# Mutating a nanobody against a YvcK family protein

The target, a YvcK family protein from Chloroflexota: MLRDNRAPEGVPGYPGAIKAILEADLITAGPGSLFTSVLPNLLVPGIVSALRASPATKVYISNIATEEGETDHFTLDDHLRALEDHVGKGLFEYVLANDNLGVQLPAHMKAEQVAPDSDLGDSYAVVKGNIVDLENPWQHDPHRLAEALMHLYWAAKSRVPQE

The starting nanobody, numbered sequentially along the chain: QVQLVETGGGLVQAGGSLRLSCATSGFTISNSIVGWYRQAPGKERELVASISKSGLTLYADSVKGRFTISRDNAKNTISLEMNSLKPDDTAVYYCNIIRPDPPNYNNWGQGTQVTVSS

Structure prediction before any mutation:
Amino acid sequence: MLRDNRAPEGVPGYPGAIKAILEADLITAGPGSLFTSVLPNLLVPGIVSALRASPATKVYISNIATEEGETDHFTLDDHLRALEDHVGKGLFEYVLANDNLGVQLPAHMKAEQVAPDSDLGDSYAVVKGNIVDLENPWQHDPHRLAEALMHLYWAAKSRVPQE
Amino acid sequence: QVQLVETGGGLVQAGGSLRLSCATSGFTISNSIVGWYRQAPGKERELVASISKSGLTLYADSVKGRFTISRDNAKNTISLEMNSLKPDDTAVYYCNIIRPDPPNYNNWGQGTQVTVSS
């Protein structure tokens, strides 16, 4: 009898995770390594379908800096196009990006700041703010990021005027 | 009780400047998220700029570098300085406050028209 060592199908979309996505008010993708963190989580079976069905505000968080060997020289639009190539268009409506480019990366890092400029503004509502960590300028300031996300969430909820 | 009145709109040539002001009453804005939104004909209302109680600002990509939001908590006013105006900036501009505890985002003014001619 031949032994079948094929791995089981990929990690299934957990029913709890799917339920949480469908019930959420705000869903964020990132920050994090595009190909080693963000995309693997999105490619879990059932997750993309749940995200498309969810009425939540959906935000892609642009990285502060590129990652050596993974996203070398990527612009914001290069990140977004890579995302679209794997999970399709229309998954996220908003992009939150850092616009404080004056905080230098450490000289020894092989990374570039990701500028918030985008040519995909017809496909995404790109929103910019000063959300970089001044002491660790390759990552977001967690308090500023959380505050910016709450701004954007309430901005999205507020777009329907009361009569 | 909360009232918001936008002023400063009008007709301006492309490349020109305007300063919008939003006077608030019935509530102290110091602990609120405040912002400017706009709605062009046939489009959804969109965020232009917002500023938190801590002073964190957010801007739409289309206006960053040209528009500056500010708040004066002592005067209960919110301002939007608009420079290098483009025809695409033509819209009704609304100010908004989000009151804390519980969050209340239904606090809108009647809007002020900004028209940028080419």
């Amino acid at each position: 009898m031949l032994r079948d060592n094929r791995a089981p199908e990929g990690v299934p979309g957990y029913p709890g995770a799917i339920k949480a996505i469908l019930e959420a008010d705000l869903i964020t993708a990132g920050p994090g390594s595009l190909f080693t963190s963000v995309l693997p989580n999105l490619l879990v079976p059932g997750i993309v379908s749940a995200l498309r069905a969810s009425p939540a505000t959906k935000v892609y968080i642009s990285n502060i800096a590129t990652e050596e060997g993974e996203t070398d020289h990527f612009t914001l639009d290069d990140h977004l196009r890579a995302l679209e190539d794997h999970v399709g268009k229309g998954l996220f409506e908003y992009v939150l990006a850092n616009d404080n480019l004056g905080v230098q990366l450490p000289a020894h890092m092989k990374a570039e700041q990701v500028a918030p400029d985008s040519d995909l503004g017809d496909s995404y509502a790109v929103v910019k703010g000063n959300i970089v960590d001044l002491e660790n300028p390759w990552q977001h300031d967690p308090h500023r990021l959380a505050e910016a996300l709450m701004h954007l969430y309430w901005a999205a909820k507020s777009r329907v005027p009361q009569e | 009780q909360v009232q918001l009145v936008e002023t400063g709109g009008g007709l301006v040539q492309a490349g020109g400047s305007l300063r919008l002001s939003c006077a608030t009453s019935g509530f102290t804005i110091s602990n609120s998220i405040v912002g400017w939104y706009r709605q062009a004909p046939g489009k959804e209302r969109e965020l232009v700029a917002s500023i938190s109680k801590s002073g964190l600002t957010l801007y739409a990509d289309s206006v960053k570098g040209r528009f500056t939001i500010s708040r004066d908590n002592a005067k209960n006013t919110i301002s939007l300085e608009m420079n290098s105006l483009k025809p695409d900036d033509t819209a009704v501009y609304y100010c908004n406050i989000i009151r804390p505890d519980p969050p209340n985002y239904n606090n809108w003014g009647q809007g002020t028209q900004v028209t940028v001619s080419s």

All structures and changes in binding described here were computed, not measured.

## 1. L56E

Predicted affinity for the L56E variant fell steeply, so the starting design remained the incumbent. L56, in the binder's CDR2, had rested against the target's E147 and A148. The mutant could not be placed reliably, but a carboxylate there would plausibly lose nonpolar contact and repel E147.

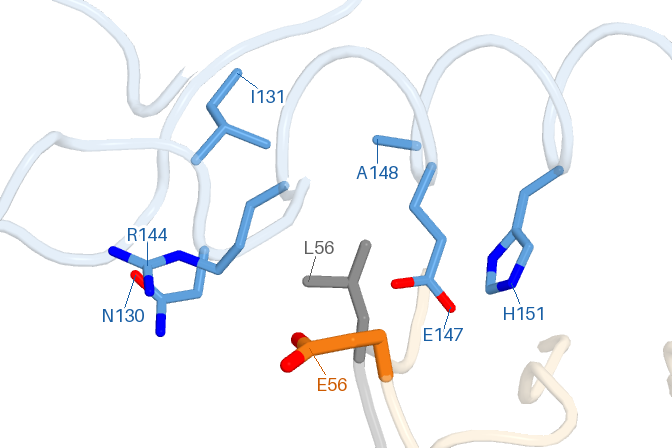
L56E near the target's E147 and A148, with the old side chain gray, the new one orange and target residues blue. The close-ups each come from a single predicted structure, whose polar contacts are dashed; the discussion ignores those that don't recur across predictions.

## 2. L58V and Y105L

The binder with L58V and Y105L was expected to bind far less avidly than the incumbent. In CDR2, L58 had lain against the target's V127, A148 and H151, while Y105 in CDR3 covered target residues W154, K157 and S158. Both replacements were smaller and may have left gaps, though no dependable complex emerged to show which mattered.

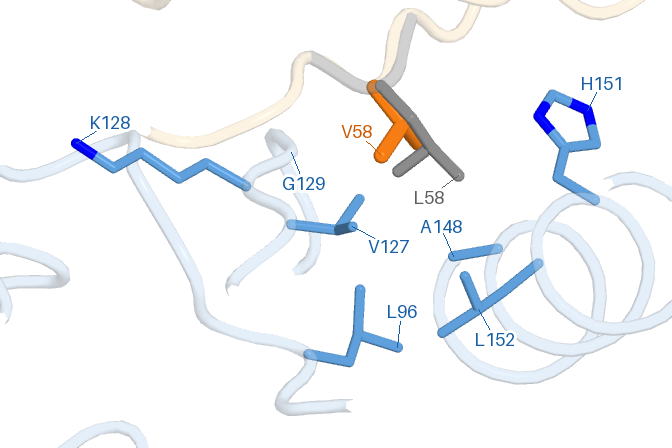
L58V, laid onto the earlier design's pose, near the target's V127, A148 and H151.

## 3. S54G

Grafting S54G onto the incumbent left its predicted grip about the same. The CDR2 serine had hydrogen-bonded to the target's E147, which glycine only grazed. That hydroxyl therefore seemed dispensable, perhaps because the binder's S52 also bonded to E147. With no gain, S54 was retained.

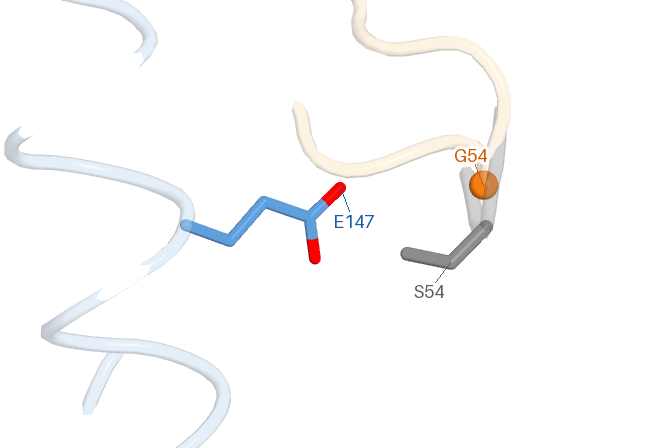
S54G beside the target's E147.

## 4. S52I and N106L

The candidate carrying S52I and N106L was predicted to associate far less readily than the incumbent. S52 in CDR2 had hydrogen-bonded to the target's E147 and touched H151, whereas N106 in CDR3 only brushed the target's Q162. Isoleucine branches close to the backbone and may have fitted poorly, but the pose was uncertain and N106L could also have been responsible.

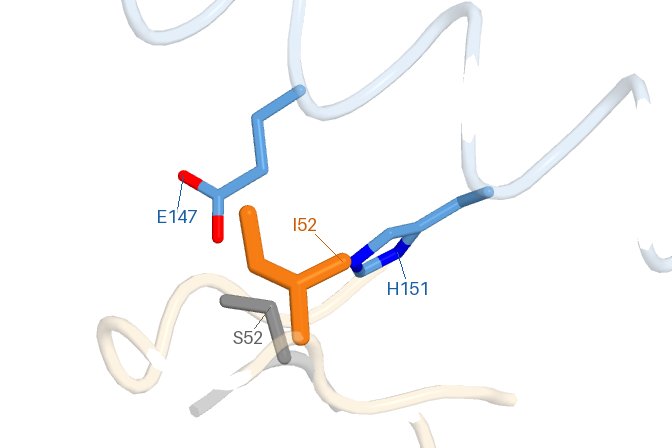
S52I, laid onto the earlier design's pose, beside the target's E147 and H151.

## 5. L56Y and I98R

Predicted affinity dropped sharply with L56Y and I98R. The binder's L56 had met the target's E147 and A148, and I98 in CDR3 had leaned on the target's W154. A bulky ring and a long, charged side chain could each have disturbed a close aliphatic fit. Without a credible pose, neither explanation could be checked.

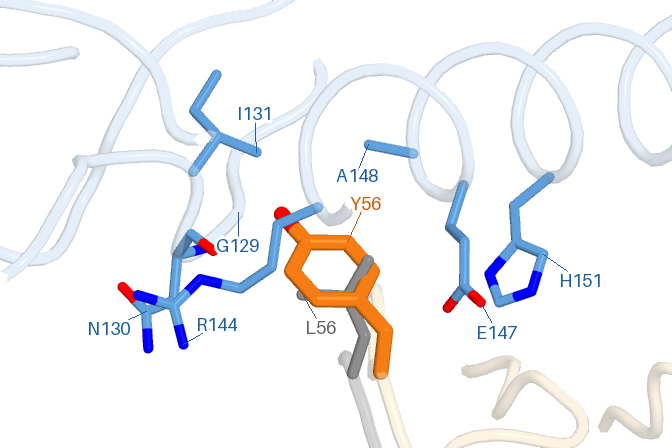
L56Y among the target's N130, I131, R144, E147 and A148.

## 6. S50D and L56I

With S50D and L56I, the binder was expected to hold the target much less avidly than the incumbent. S50 in CDR2 had hydrogen-bonded to the target's H151. Aspartate may have brought a hard-to-bury charge into that spot, while isoleucine changed the shape presented to the target's E147 and A148. No trustworthy arrangement was found, and the incumbent stood.

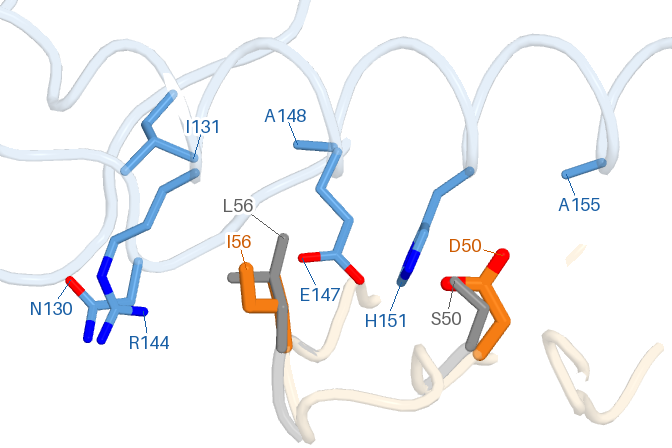
S50D and L56I near the target's E147, A148 and H151.

## 7. I33S and S52N

Adding I33S and S52N improved the predicted grip, and this candidate became the incumbent. I33 in CDR1 had pressed against the target's H151, which serine scarcely reached. N52 kept the hydrogen bond to the target's E147 and the contact with H151, though it lay less closely against E147.

Elsewhere, the binder's S50 settled against H151, framework Y37 traded the target's A155 for R159, and framework R45 gained a backbone hydrogen bond to R159. The binder's L58 and P103 lost contact with the target's A148 and W154, respectively. Shrinking one side chain while enlarging the other may have let the binder reseat around H151, but neither mutation could be credited alone.

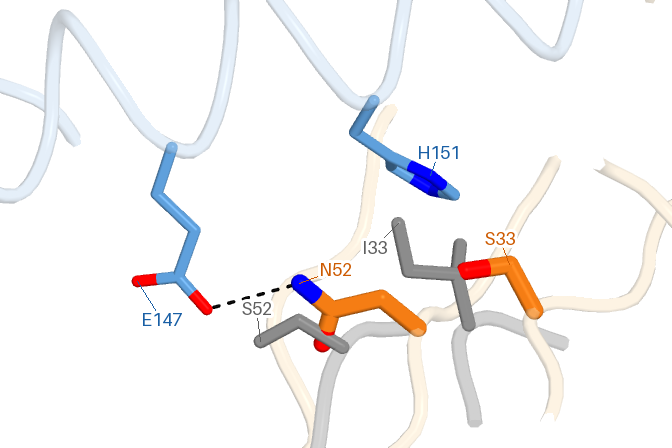
I33S and S52N beside the target's E147 and H151.

## 8. N96L

The N96L variant was predicted to associate less readily than the new incumbent. N96, at the base of CDR3, had made only glancing contact with the target's S158. Leucine sat firmly against that serine, but the binder's framework residues Y37 and W108 both lost it. The new contact appeared to displace more useful ones.

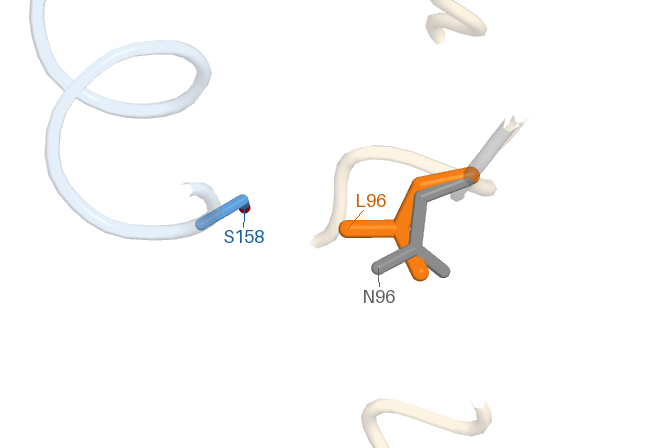
N96L beside the target's S158.

## 9. S54K

Predicted affinity for the S54K variant was far lower. The binder's S54 had hydrogen-bonded to the target's E147, so lysine might have offered a salt bridge, yet no reliable complex was obtained. Since glycine had been tolerated earlier, the added length or charge was a likelier problem than the missing hydroxyl.

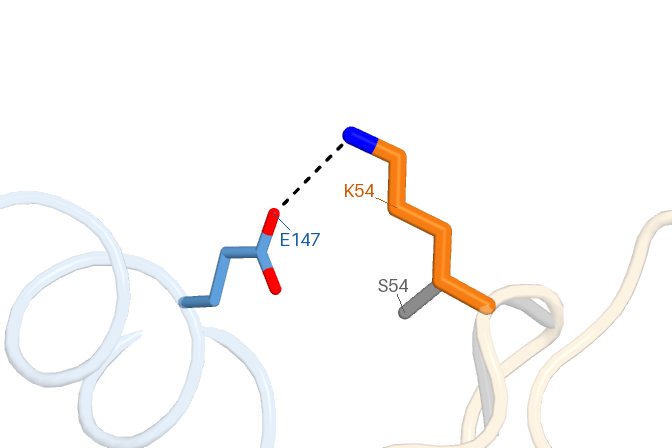
S54K near the target's E147.

## 10. I98K and R99L

The binder with I98K and R99L was expected to bind much less avidly than the incumbent. In CDR3, I98 had touched the target's W154 and A155, but lysine kept only W154. R99 had lain against W154 and made a backbone hydrogen bond to the target's S158, whereas leucine made no lasting contact.

The binder's S33 gained a hydrogen bond to the target's H151, and Y37 moved against W154 and A155. However, Y37 lost its hydrogen bond to the A155 backbone, and both Y37 and R45 let go of the target's R159. The pair seemed to unsettle contacts all along this target helix.

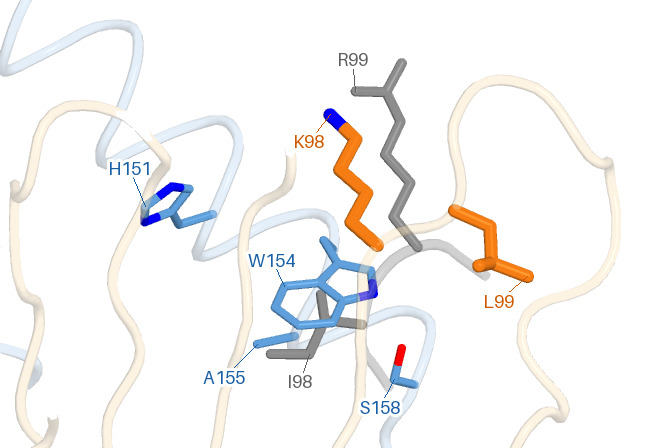
I98K and R99L near the target's W154, A155 and S158.

## 11. I51H and Y59T

Introducing I51H and Y59T into CDR2 greatly loosened the predicted grip. Position 51 skimmed the target's H151 before and after, and position 59 kept its backbone-to-backbone hydrogen bond with the target's K128. The binder's Y37 exchanged the target's S158 for A155 and Y105 gained W154, while L56 lost H151 and framework K64 lost close contact with the target's D99.

These shifts did not clearly explain so large a drop. The original side chains may have supported the shape of CDR2 from within.

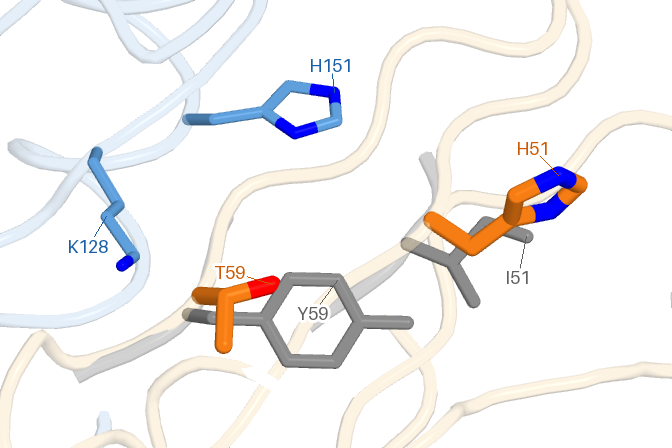
I51H and Y59T with the target's H151 and K128.

## 12. S50L and L56V

The candidate with S50L and L56V was predicted to associate far less readily than the incumbent. The binder's S50 had both touched and hydrogen-bonded to the target's H151, and L56 had spanned target residues E147, A148 and H151. Leucine at 50 offered more bulk and no hydroxyl, while valine at 56 had less reach. Either could have hurt, and the pose was too uncertain to interpret.

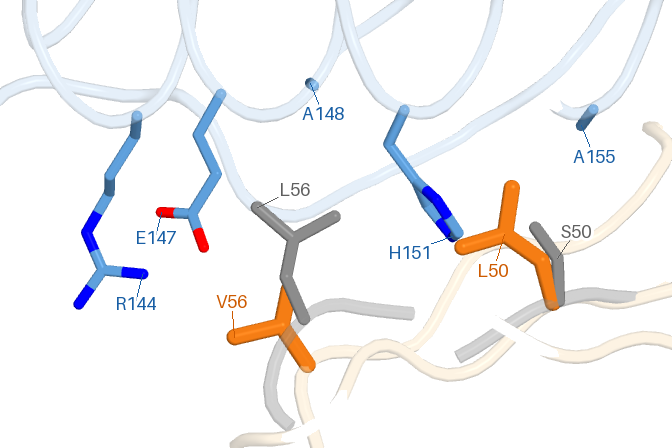
S50L and L56V, laid onto the earlier design's pose, near the target's E147, A148 and H151.

## 13. R99M and N104H

Predicted affinity fell steeply with the CDR3 mutations R99M and N104H. The binder's R99 had engaged the target's W154 and S158, while N104 had no persistent target contact. Methionine lacks the flat, charged group that lets arginine stack against tryptophan, which may have mattered. A change in loop shape was also possible, as the variant gave no convincing pose.

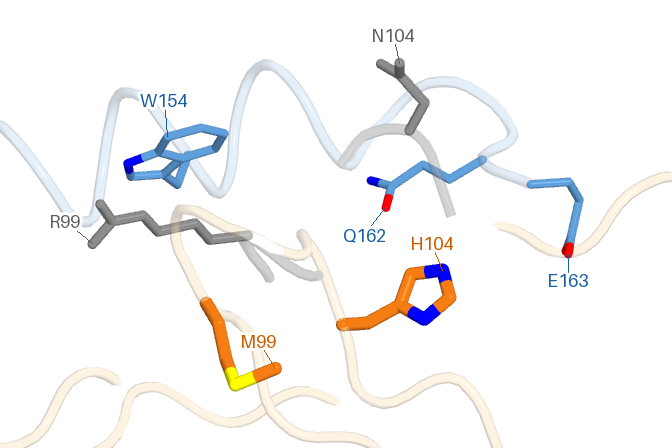
R99M and N104H near the target's W154, Q162 and E163.

## 14. R99G and N104D

The binder with R99G and N104D was expected to bind less avidly than the incumbent. Glycine hardly reached the target's W154 and S158, position 104 still made no stable contact, and the binder's L56 lost the target's H151. All three candidates lacking R99 had fared worse, suggesting a role for arginine, although each carried a second mutation.

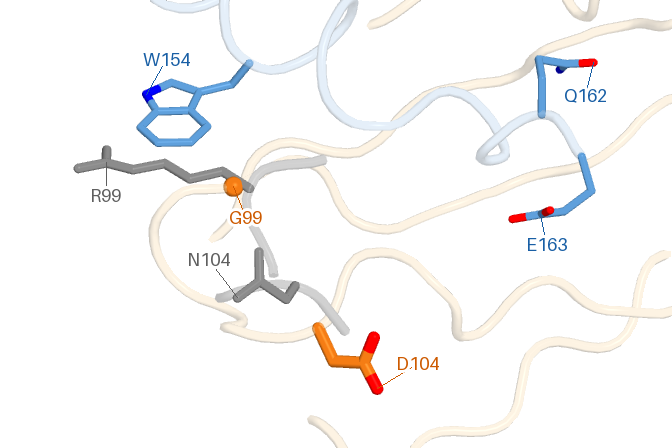
R99G and N104D near the target's W154, Q162 and E163.

## 15. L56F

Grafting L56F onto the incumbent weakened its predicted grip severely. Phenylalanine preserved the leucine's contacts with the target's E147 and A148 but lost H151, and the binder's S54 no longer hydrogen-bonded to E147. Given the glycine result at 54, that bond was unlikely to be the whole explanation. Position 56 seemed to need leucine's particular shape as well as its nonpolar character.

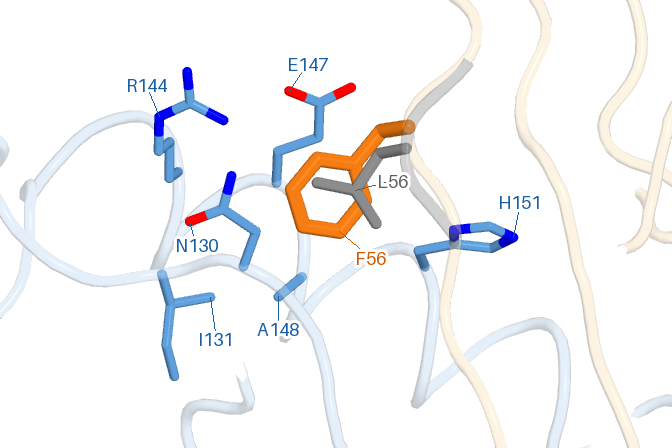
L56F among the target's R144, E147, A148 and H151.

## 16. N52L

The N52L variant was predicted to associate more readily than the incumbent, and replaced it. Leucine gave up asparagine's hydrogen bond to the target's E147 but nestled against both E147 and H151. The binder's K53 and S54 gained backbone hydrogen bonds to E147, apparently compensating. The binder's L56 shifted from E147 to the target's N130, while Y37 lost the target's S158 and framework L47 lost A155.

Isoleucine at 52 had fared badly, but it branches differently and was tried alongside N106L with I33 still present. The gain thus suggested a good fit for leucine in this setting, without implying that any nonpolar residue would serve.

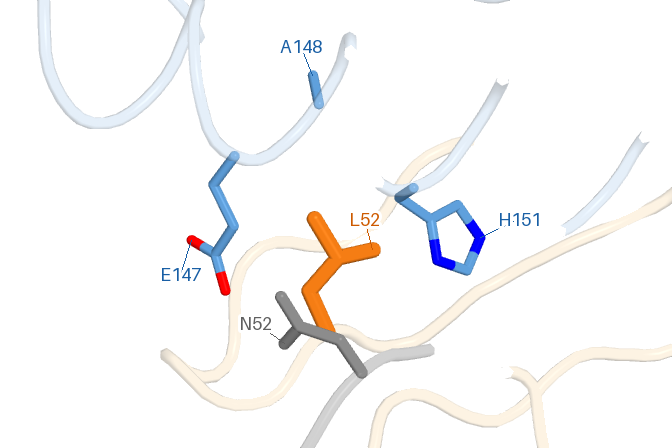
N52L beside the target's E147, A148 and H151.

## What the predictions favor

The last candidate was the best overall. It differed from the start by I33S and S52L, and was predicted to bind far better, with a confidently modelled interface.

Its sequence: QVQLVETGGGLVQAGGSLRLSCATSGFTISNSSVGWYRQAPGKERELVASILKSGLTLYADSVKGRFTISRDNAKNTISLEMNSLKPDDTAVYYCNIIRPDPPNYNNWGQGTQVTVSS

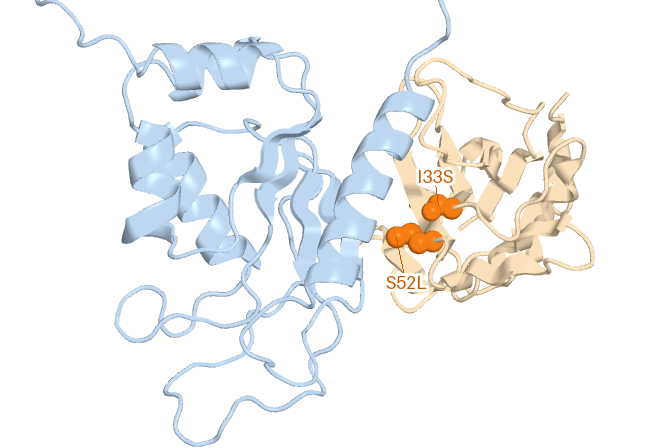
The whole final complex, with the target pale blue, the binder pale orange and side chains that differ from the start shown as orange spheres.

Around the target's E147 and H151, the predictions favored a closely fitted CDR2: a small hydrogen-bonding serine at 50, leucine at 52 with serine at nearby 33, and a small residue at 54, leaving the backbone free to bond to E147. The binder's L56 finished against the target's N130, I131 and R144, and L58 against V127, A148 and H151.

Along the target's neighboring strand, the binder's Y59 and D61 made backbone hydrogen bonds to K128 and V126, respectively. Salt bridges joined binder D61 to target K128, binder K64 to target D99, and binder E44 to target R159. These charged binder positions were never varied.

Farther along the target helix, the binder's nonpolar I98 and P100 covered W154, with framework Y37 and W108 against A155 and S158. The results also argued for keeping the binder's I51, Y59, I98, R99 and Y105, though only through paired mutations.

The clearest things to avoid in the binder were glutamate or phenylalanine at 56, lysine at 54 and leucine at 96. Every candidate that replaced L56 or S50 was predicted to bind far worse, so the predictions favored preserving both.